# Designing a minibinder against a bacterial LysM domain-containing protein

The target is a bacterial LysM domain-containing protein.

Target sequence: MVRRMGLLVGLSVFLAPGIGRVQGQALGGSEASVTRAYDRAEDHGFTFLQTSEQVQRFVEAGYLVRVRSRPDFVLHDVSFPYGRPEVKLFIERLGAQHRRACGEELVVTSLTRPLSEQPRNASIFSVHPTGMAVDFRTSLNSVCRRWLESTLLYLEGMGVLEATRERYPSHFHVAVFPEPYADYVSKQLASAGSGDRVSAVSRYMVREGDSLWAIARRHGTTVPKLTAANDLRGSRIYAGQLLTVPGP

Starting binder sequence: NKERRKRLKKRYKRYLKYFKKFKKELKSLKGGDDEDSKEEKKNLKKNMKLLKRMMERILKKLKELKEEEEEE

Here is the predicted structure of the unmutated complex.
């Protein structure tokens, strides 16, 4: 059923060159993403923290900042609730977008993890020791799950992170590239006229009973902007359709 | 470029050292047929594959840097 629906969506939704729309909607292979994230950390000279004591010293020095649960996202069993400032910003923005798109809080399951605390089966090239990484639980709600995957694919295409959907156990692993992500956010805020809110292009899965007008109001945008962002020729939308939503 | 090339060569040597270490560890486990040995062999092979990919990427970067220097 999902495969048949994916084939129909792949045929009708995106007409870009280099067609592989159904296959191209999946997050990249974990080997490629892991090695690209590690290369980025090495190129920037990020410290791979060895011990919990080193984590605490980096927190005290301000290189890592505490991430606290908020209404839009929750930390669940996170041993070291710290990350680079840009990772915190990413979680805050993504959490607000996730809440708006599908109504659930985003669940964070891992952040900084020093080398001495890595699980036995961790990749030799994990970037969790640098504070760049965050793991999110896979939602049982398919709307939320698809929204997060699509949003991470978009941000990967913008060059600001690497993301992998891992299956054992099921979660999303994200390595945020601090400077590219900070630059991305700065450009989003400048477009929105002065940074008075989290502003991003986000993805929204249309629910039964939605209209373009209601979606635009809910997300702080307009019908013309929403139609332009999706190349819509009329007001027709369907439940399960994935829309690009310009930021508030 | 000279300093960047030096750093890449140092990374390559470090990854090659890890690769050789893991290859030796894998070889020492070939007599073990229990489930713990099989899982460790699988993890070693996975990490060796990642190291090989990283070393190949470094060689590509070094080739690109050499071509840039020759254009000068």
């Amino acid at each position: 059923m999902v495969r048949r629906m994916g084939l129909l969506v792949g045929l009708s939704v995106f007409l870009a060159p280099g067609i592989g729309r159904v296959q191209g909607q999946a997050l990249g292979g974990s080997e490629a993403s892991v090695t690209r994230a590690y290369d980025r950390a090495e190129d920037h000279g990020f410290t791979f923290l060895q011990t919990s004591e080193q984590v605490q010293r980096f927190v005290e020095a301000g290189y890592l900042v505490r991430v606290r649960s908020r209404p839009d996202f929750v930390l669940h069993d996170v041993s070291f609730p710290y990350g680079r400032p840009e990772v915190k910003l990413f979680i805050e923005r993504l959490g607000a977008q996730h809440r708006r798109a599908c109504g659930e809080e985003l669940v964070v399951t891992s952040l900084t993890r020093p080398l001495s605390e890595q699980p036995r089966n961790a990749s030799i090239f994990s970037v969790h020791p640098t504070g760049m990484a965050v793991d999110f639980r896979t939602s049982l709600n398919s709307v939320c799950r698809r929204w997060l995957e699509s949003t991470l694919l978009y941000l990967e295409g913008m060059g600001v992170l690497e993301a992998t959907r891992e299956r054992y156990p099921s979660h999303f692993h994200v390595a945020v590239f601090p400077e590219p992500y900070a630059d991305y956010v700065s450009k989003q805020l400048a477009s929105a006229g002065s940074g008075d809110r989290v502003s991003a292009v986000s993805r929204y899965m249309v629910r039964e009973g939605d209209s373009l007008w209601a979606i635009a109001r809910r997300h702080g945008t307009t019908v013309p902007k929403l139609t332009a962002a999706n190349d819509l020729r009329g007001s027709r939308i369907y439940a399960g359709q994935l829309l690009t939503v310009p930021g508030p | 470029n000279k300093e960047r090339r030096k750093r890449l060569k140092k990374r390559y040597k470090r990854y090659l050292k890890y690769f050789k270490k893991f290859k030796k560890e894998l070889k020492s486990l070939k007599g073990g047929d229990d489930e713990d040995s099989k899982e460790e062999k699988k993890n070693l092979k996975k990490n060796m594959k990642l190291l090989k990919r990283m070393m190949e990427r470094i060689l590509k970067k070094l080739k690109e840097l050499k071509e840039e220097e020759e254009e000068e």

All structures and effects on binding described here are computed predictions, not measurements.

## Around the target's Phe125 and acidic patch

The first candidate is L51A, in the binder's second helix, where Leu51 rests against Ile124 and Phe125 of a target loop. It is predicted to improve binding and becomes the reference, the design against which new candidates are judged. Ala51 touches only Phe125, while binder Tyr18 and Leu50 gain contacts with target Phe125 and Val34, respectively. Some polar contacts disappear elsewhere, but the smaller side chain may let its neighbors settle closer.

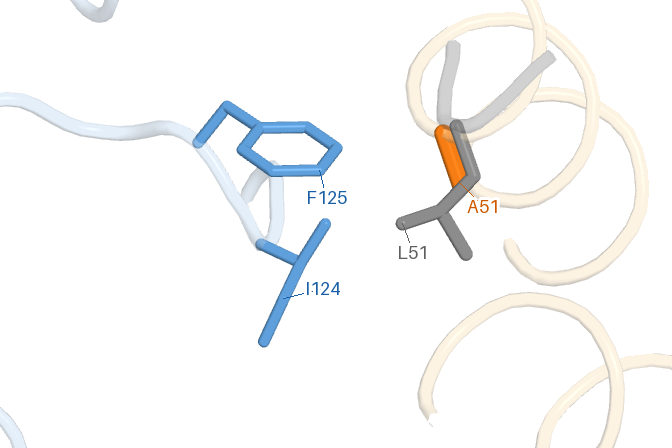
L51A beside target Ile124 and Phe125, with the old side chain gray, the new one orange and target residues blue. Each close-up shows one of several predicted models, with close polar atoms joined by dashes; the text goes by what most predictions agree on, which may be fewer bonds.

Next comes R11M, in the first helix. Arg11 forms salt bridges with the target's Asp39 and Asp43 and leans on its Glu42. The candidate scores far below the reference, and its position on the target is too uncertain to read contacts from. Methionine is long and flexible but uncharged, so it probably leaves this acidic patch without an important partner.

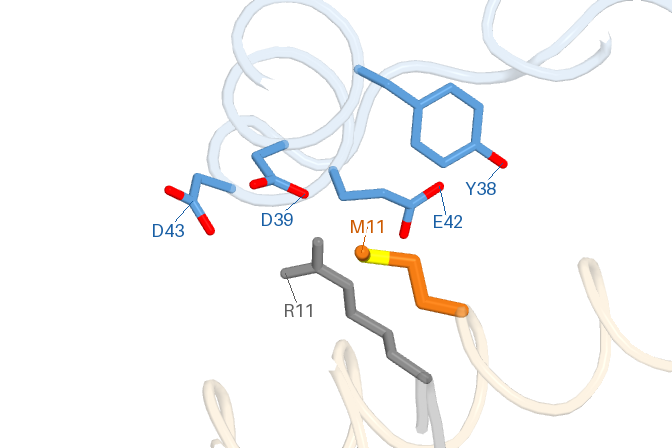
R11M near target Tyr38, Asp39, Glu42 and Asp43.

L50H alters a leucine lying against the target's Glu31, Val34 and Phe125. The replacement is predicted to impair binding severely, again with no reliable placement of the binder. A polar ring is likely a poor fit between the nonpolar valine and phenylalanine, and Leu50 stays.

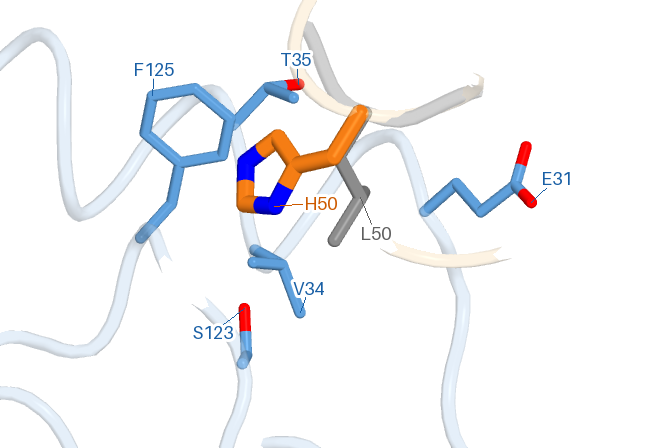
L50H, laid onto the reference's pose, near target Glu31, Val34, Thr35 and Phe125.

## The second helix, facing target Glu31 and the loop

R53M replaces an arginine that touches the target's Glu31, Ala32 and Thr35 but forms no salt bridge in the reference. This candidate is predicted to bind more tightly and is carried forward. Met53 keeps contact with Glu31 and Thr35. Unlike Arg11, Arg53 seems to contribute mainly a surface to lean on, which methionine can supply without holding an unpaired charge at the interface.

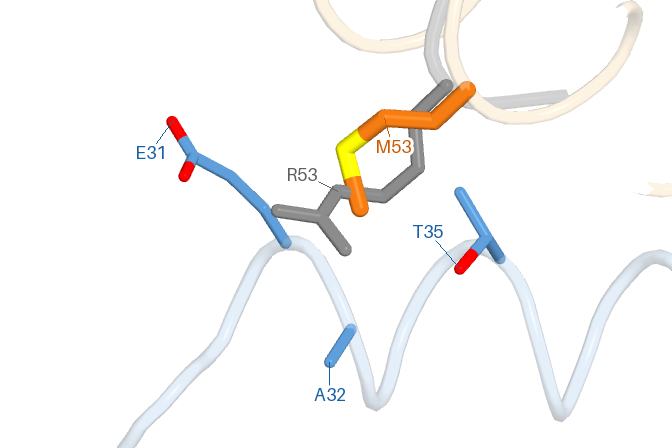
R53M beside target Glu31, Ala32 and Thr35.

N43W/K46Y changes Asn43, which only grazes the target's Asn121, and Lys46, which has no lasting target contact. The pair makes a better predicted binder and becomes the reference. Trp43 lies against target Asn121 and Ile124 and hydrogen-bonds to the backbone of Ala122, while Tyr46 meets target Glu31. Binder Asn47 also gains a hydrogen bond to target Ser123, and Leu50 reaches target Thr35. The large rings plausibly extend the interface, though their separate contributions are unknown.

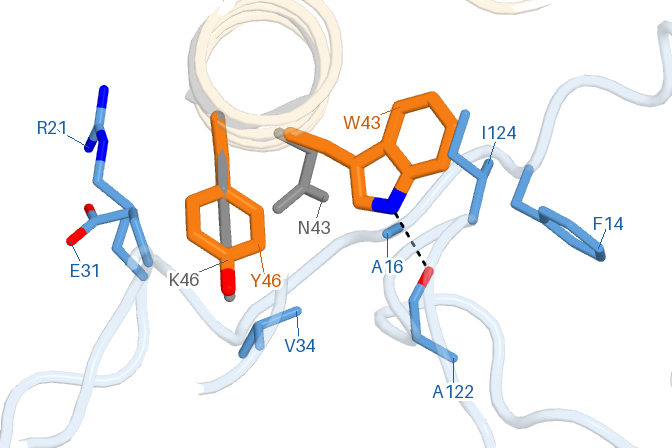
N43W/K46Y, with the old binder laid onto the new pose, near target Glu31, Val34, Ala122 and Ile124.

## The first helix and the rim of the interface

Y15F removes the hydroxyl from a tyrosine that sits against the target's Tyr38 and Phe125. It is a much poorer predicted binder, so Tyr15 remains. Phe15 touches the same residues, although binder Met53 loses target Thr35 and Arg57 shifts its contacts toward that threonine. These changes do not readily explain so large a drop.

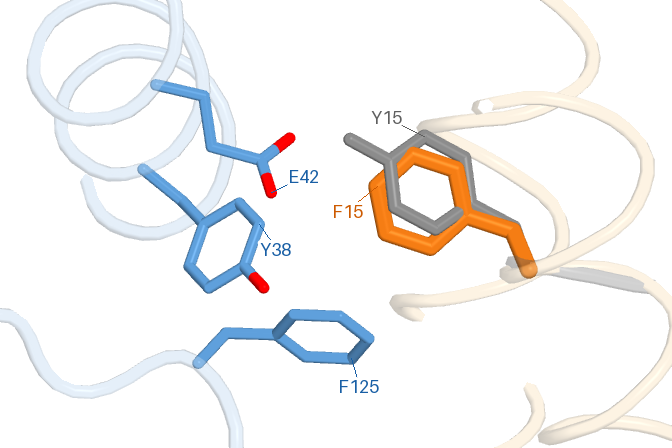
Y15F, with the old binder laid onto the new pose, near target Tyr38, Glu42 and Phe125.

K21Y/Y46E replaces Lys21, which makes no sustained contact, and Tyr46, which touches the target's Glu31. The candidate scores below the reference and is set aside. Neither new residue holds a target contact, the binder shifts, and its Leu50 trades target Thr35 for Val34. Swapping a ring for a negative charge near Glu31 is a plausible cause, but K21Y may contribute too.

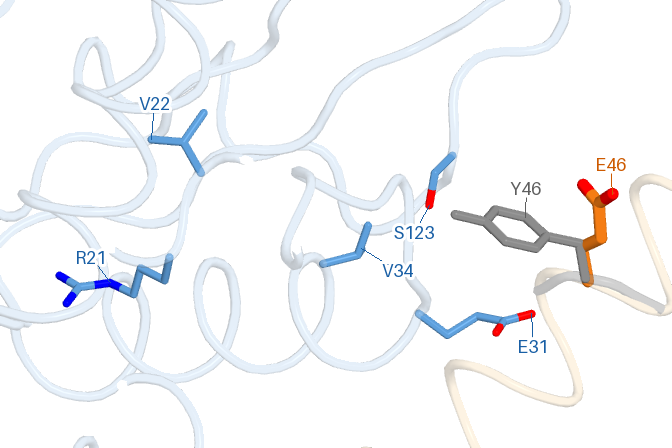
Y46E near target Glu31, Val34 and Ser123.

With R14K, the arginine in question forms a salt bridge to the target's Glu42. Predicted binding is essentially unchanged, and the reference keeps Arg14. Lys14 preserves the bridge, and binder Tyr15 gains a hydrogen bond to the same glutamate. Either positive side chain appears adequate here.

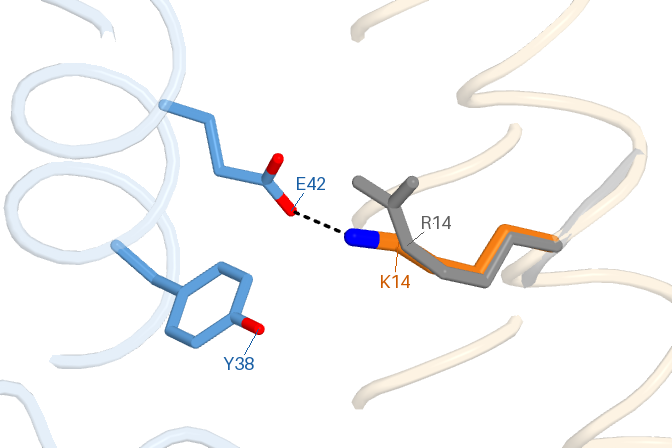
R14K, with the old binder laid onto the new pose, near target Tyr38 and Glu42.

## Polar contacts and the exposed surface

N47I replaces an asparagine that hydrogen-bonds to the target's Ser123 and to the backbone of Ile124, which it also rests against. The candidate is predicted to bind more weakly and is not kept. Ile47 touches both residues, but its side chain cannot form hydrogen bonds. The binder moves, and its Trp43 loses both the bond to target Ala122 and the contact with Ile124. Asn47 probably helps align the binder with this loop.

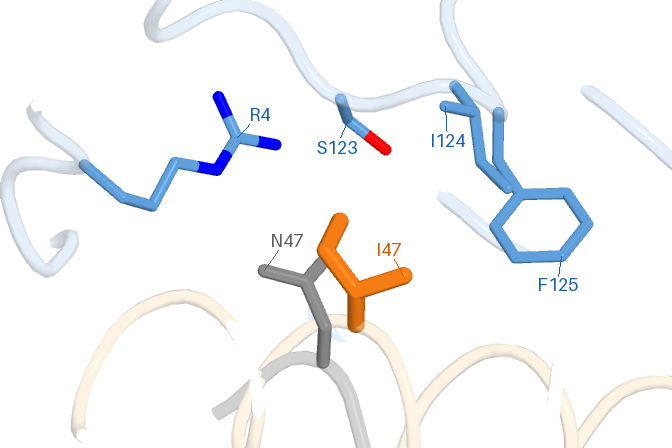
N47I beside target Ser123, Ile124 and Phe125.

In R57F, the outgoing arginine lies along the target's Arg36 and Asp39 and forms a salt bridge with the latter. The replacement is predicted to impair binding, leaving the reference as it is. Phe57 touches target Thr35, Arg36 and Asp39. The ring apparently does not fit well enough to make up for the lost salt bridge.

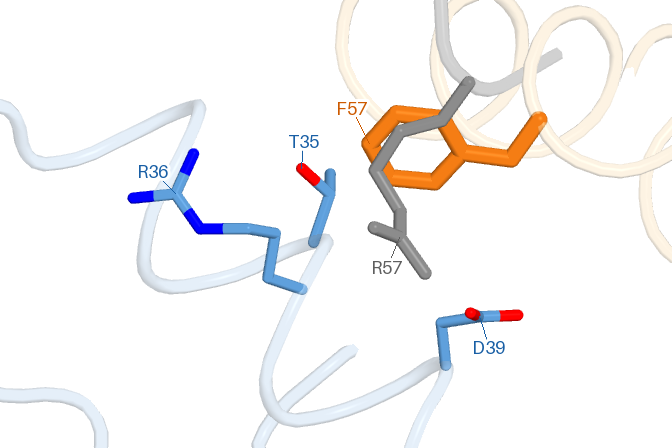
R57F beside target Thr35, Arg36 and Asp39.

R11K returns to the arginine that bridges the target's Asp39 and Asp43 and touches Glu42. This candidate scores below the reference, so Arg11 stays. Lys11 bridges only to Asp43, though binder Tyr15 gains a hydrogen bond to Glu42. Together with the larger predicted loss for methionine, this suggests that charge matters and that arginine's broad guanidinium group is better than lysine's amine at spanning the aspartates.

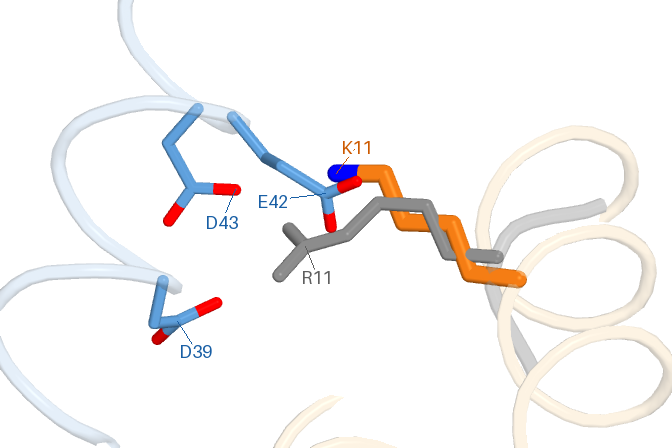
R11K beside target Asp39, Glu42 and Asp43.

K17N/K21A changes two lysines in the first helix, neither in regular contact with the target. The candidate scores about level with the reference and is not adopted. Asn17 and Ala21 make no lasting contacts either, which likely explains the lack of effect.

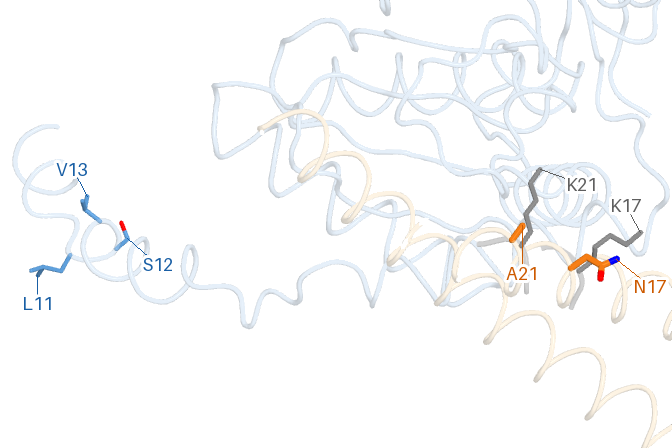
K17N/K21A with target Leu11, Ser12 and Val13.

E40R/R57I pairs a replacement at Glu40, which has no persistent target contact, with another at Arg57, still touching the target's Arg36 and bridging to its Asp39. It is predicted to bind more tightly and becomes the reference. Arg40 makes no lasting contact, Ile57 sits against target Thr35 and Asp39, and binder Met54 gains contact with target Tyr38. Compact isoleucine may fit where phenylalanine does not, or the added positive charge at position 40 may favor this acidic site from a distance. Neither replacement is tested alone, so neither can take the credit.

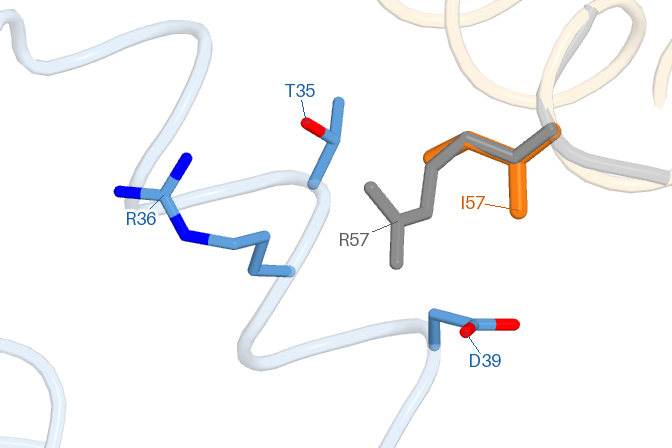
R57I beside target Thr35, Arg36 and Asp39.

## Between the target's Tyr38 and Phe125

Y15F is now tried on this reference, where Tyr15 still lies against the target's Tyr38 and Phe125. It again scores far below the reference and is dropped. Phe15 keeps those contacts, but binder Tyr18 loses target Phe125. The repeated result suggests that the hydroxyl matters. It hydrogen-bonds to target Glu42 in the R14K and R11K candidates, but that bond is not seen in the reference, so the reason stays uncertain.

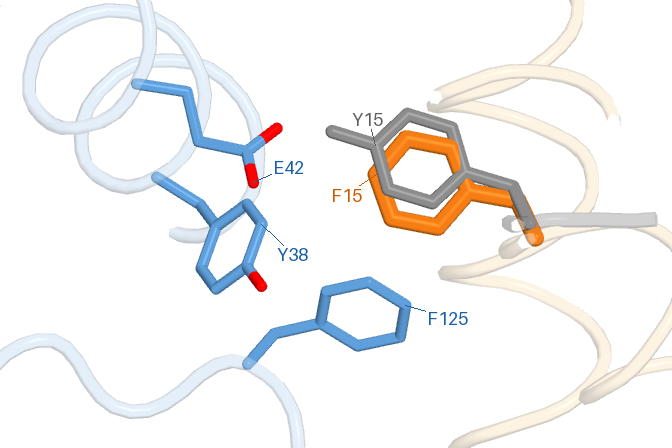
Y15F near target Tyr38, Glu42 and Phe125.

M54T shortens a methionine that reaches the target's Thr35, Tyr38, Asp39 and Phe125. The candidate is predicted to bind far more weakly, and Met54 is retained. Thr54 only brushes Thr35 and Phe125, and binder Tyr18 also loses Phe125. The short, polar side chain probably leaves a gap between the target's helix and loop.

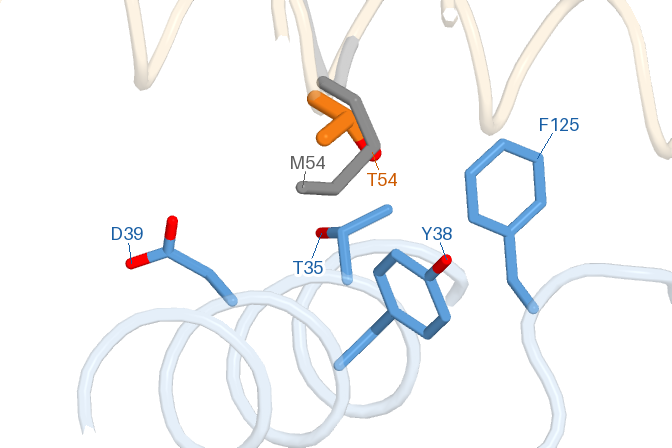
M54T among target Thr35, Tyr38, Asp39 and Phe125.

## What the target wants from a binder

The best design carries E40R/N43W/K46Y/L51A/R53M/R57I. It scores far above the starting binder, and its interface is predicted with confidence.

Final binder sequence: NKERRKRLKKRYKRYLKYFKKFKKELKSLKGGDDEDSKERKKWLKYNMKLAKMMMEIILKKLKELKEEEEEE

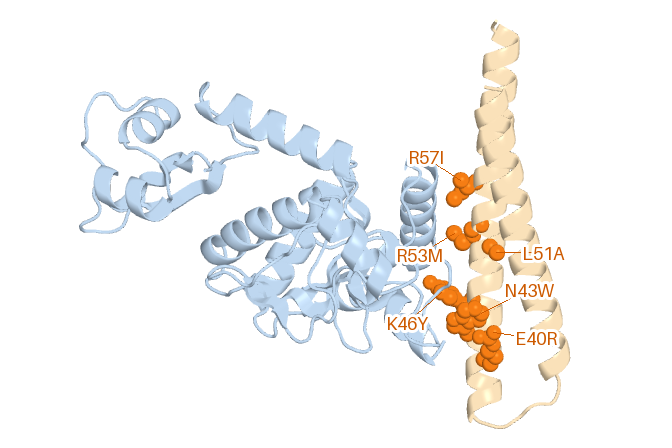
The final complex, with the target pale blue, the binder pale orange and side chains that differ from the start as orange spheres.

The predictions favor a closely fitted, largely nonpolar center around the target's Tyr38, Ile124 and Phe125. The binder supplies it with leucine at 50, a long methionine at 54, a small alanine at 51 and tyrosine, hydroxyl included, at 15. Its Tyr18 and Phe22 also cover the target loop, though neither is varied.

Along that loop, the predictions favor hydrogen bonding from binder Asn47. Beside the target's Glu31 and Thr35, they prefer methionine to arginine at 53. Trp43 with Tyr46, and Ile57 with Arg40, are each supported only as a pair.

At the target's Asp39, Glu42 and Asp43, they favor positive charge: arginine specifically at binder position 11, and arginine or lysine at 14. The untested binder residues Lys61 and Lys49 add salt bridges to the target's aspartates and Glu31, respectively.

The predictions argue most strongly against removing the charge at 11 or the hydroxyl at 15, and against histidine at 50 or threonine at 54. They also disfavor lysine at 11, isoleucine at 47, phenylalanine at 57 and possibly an acidic residue at 46.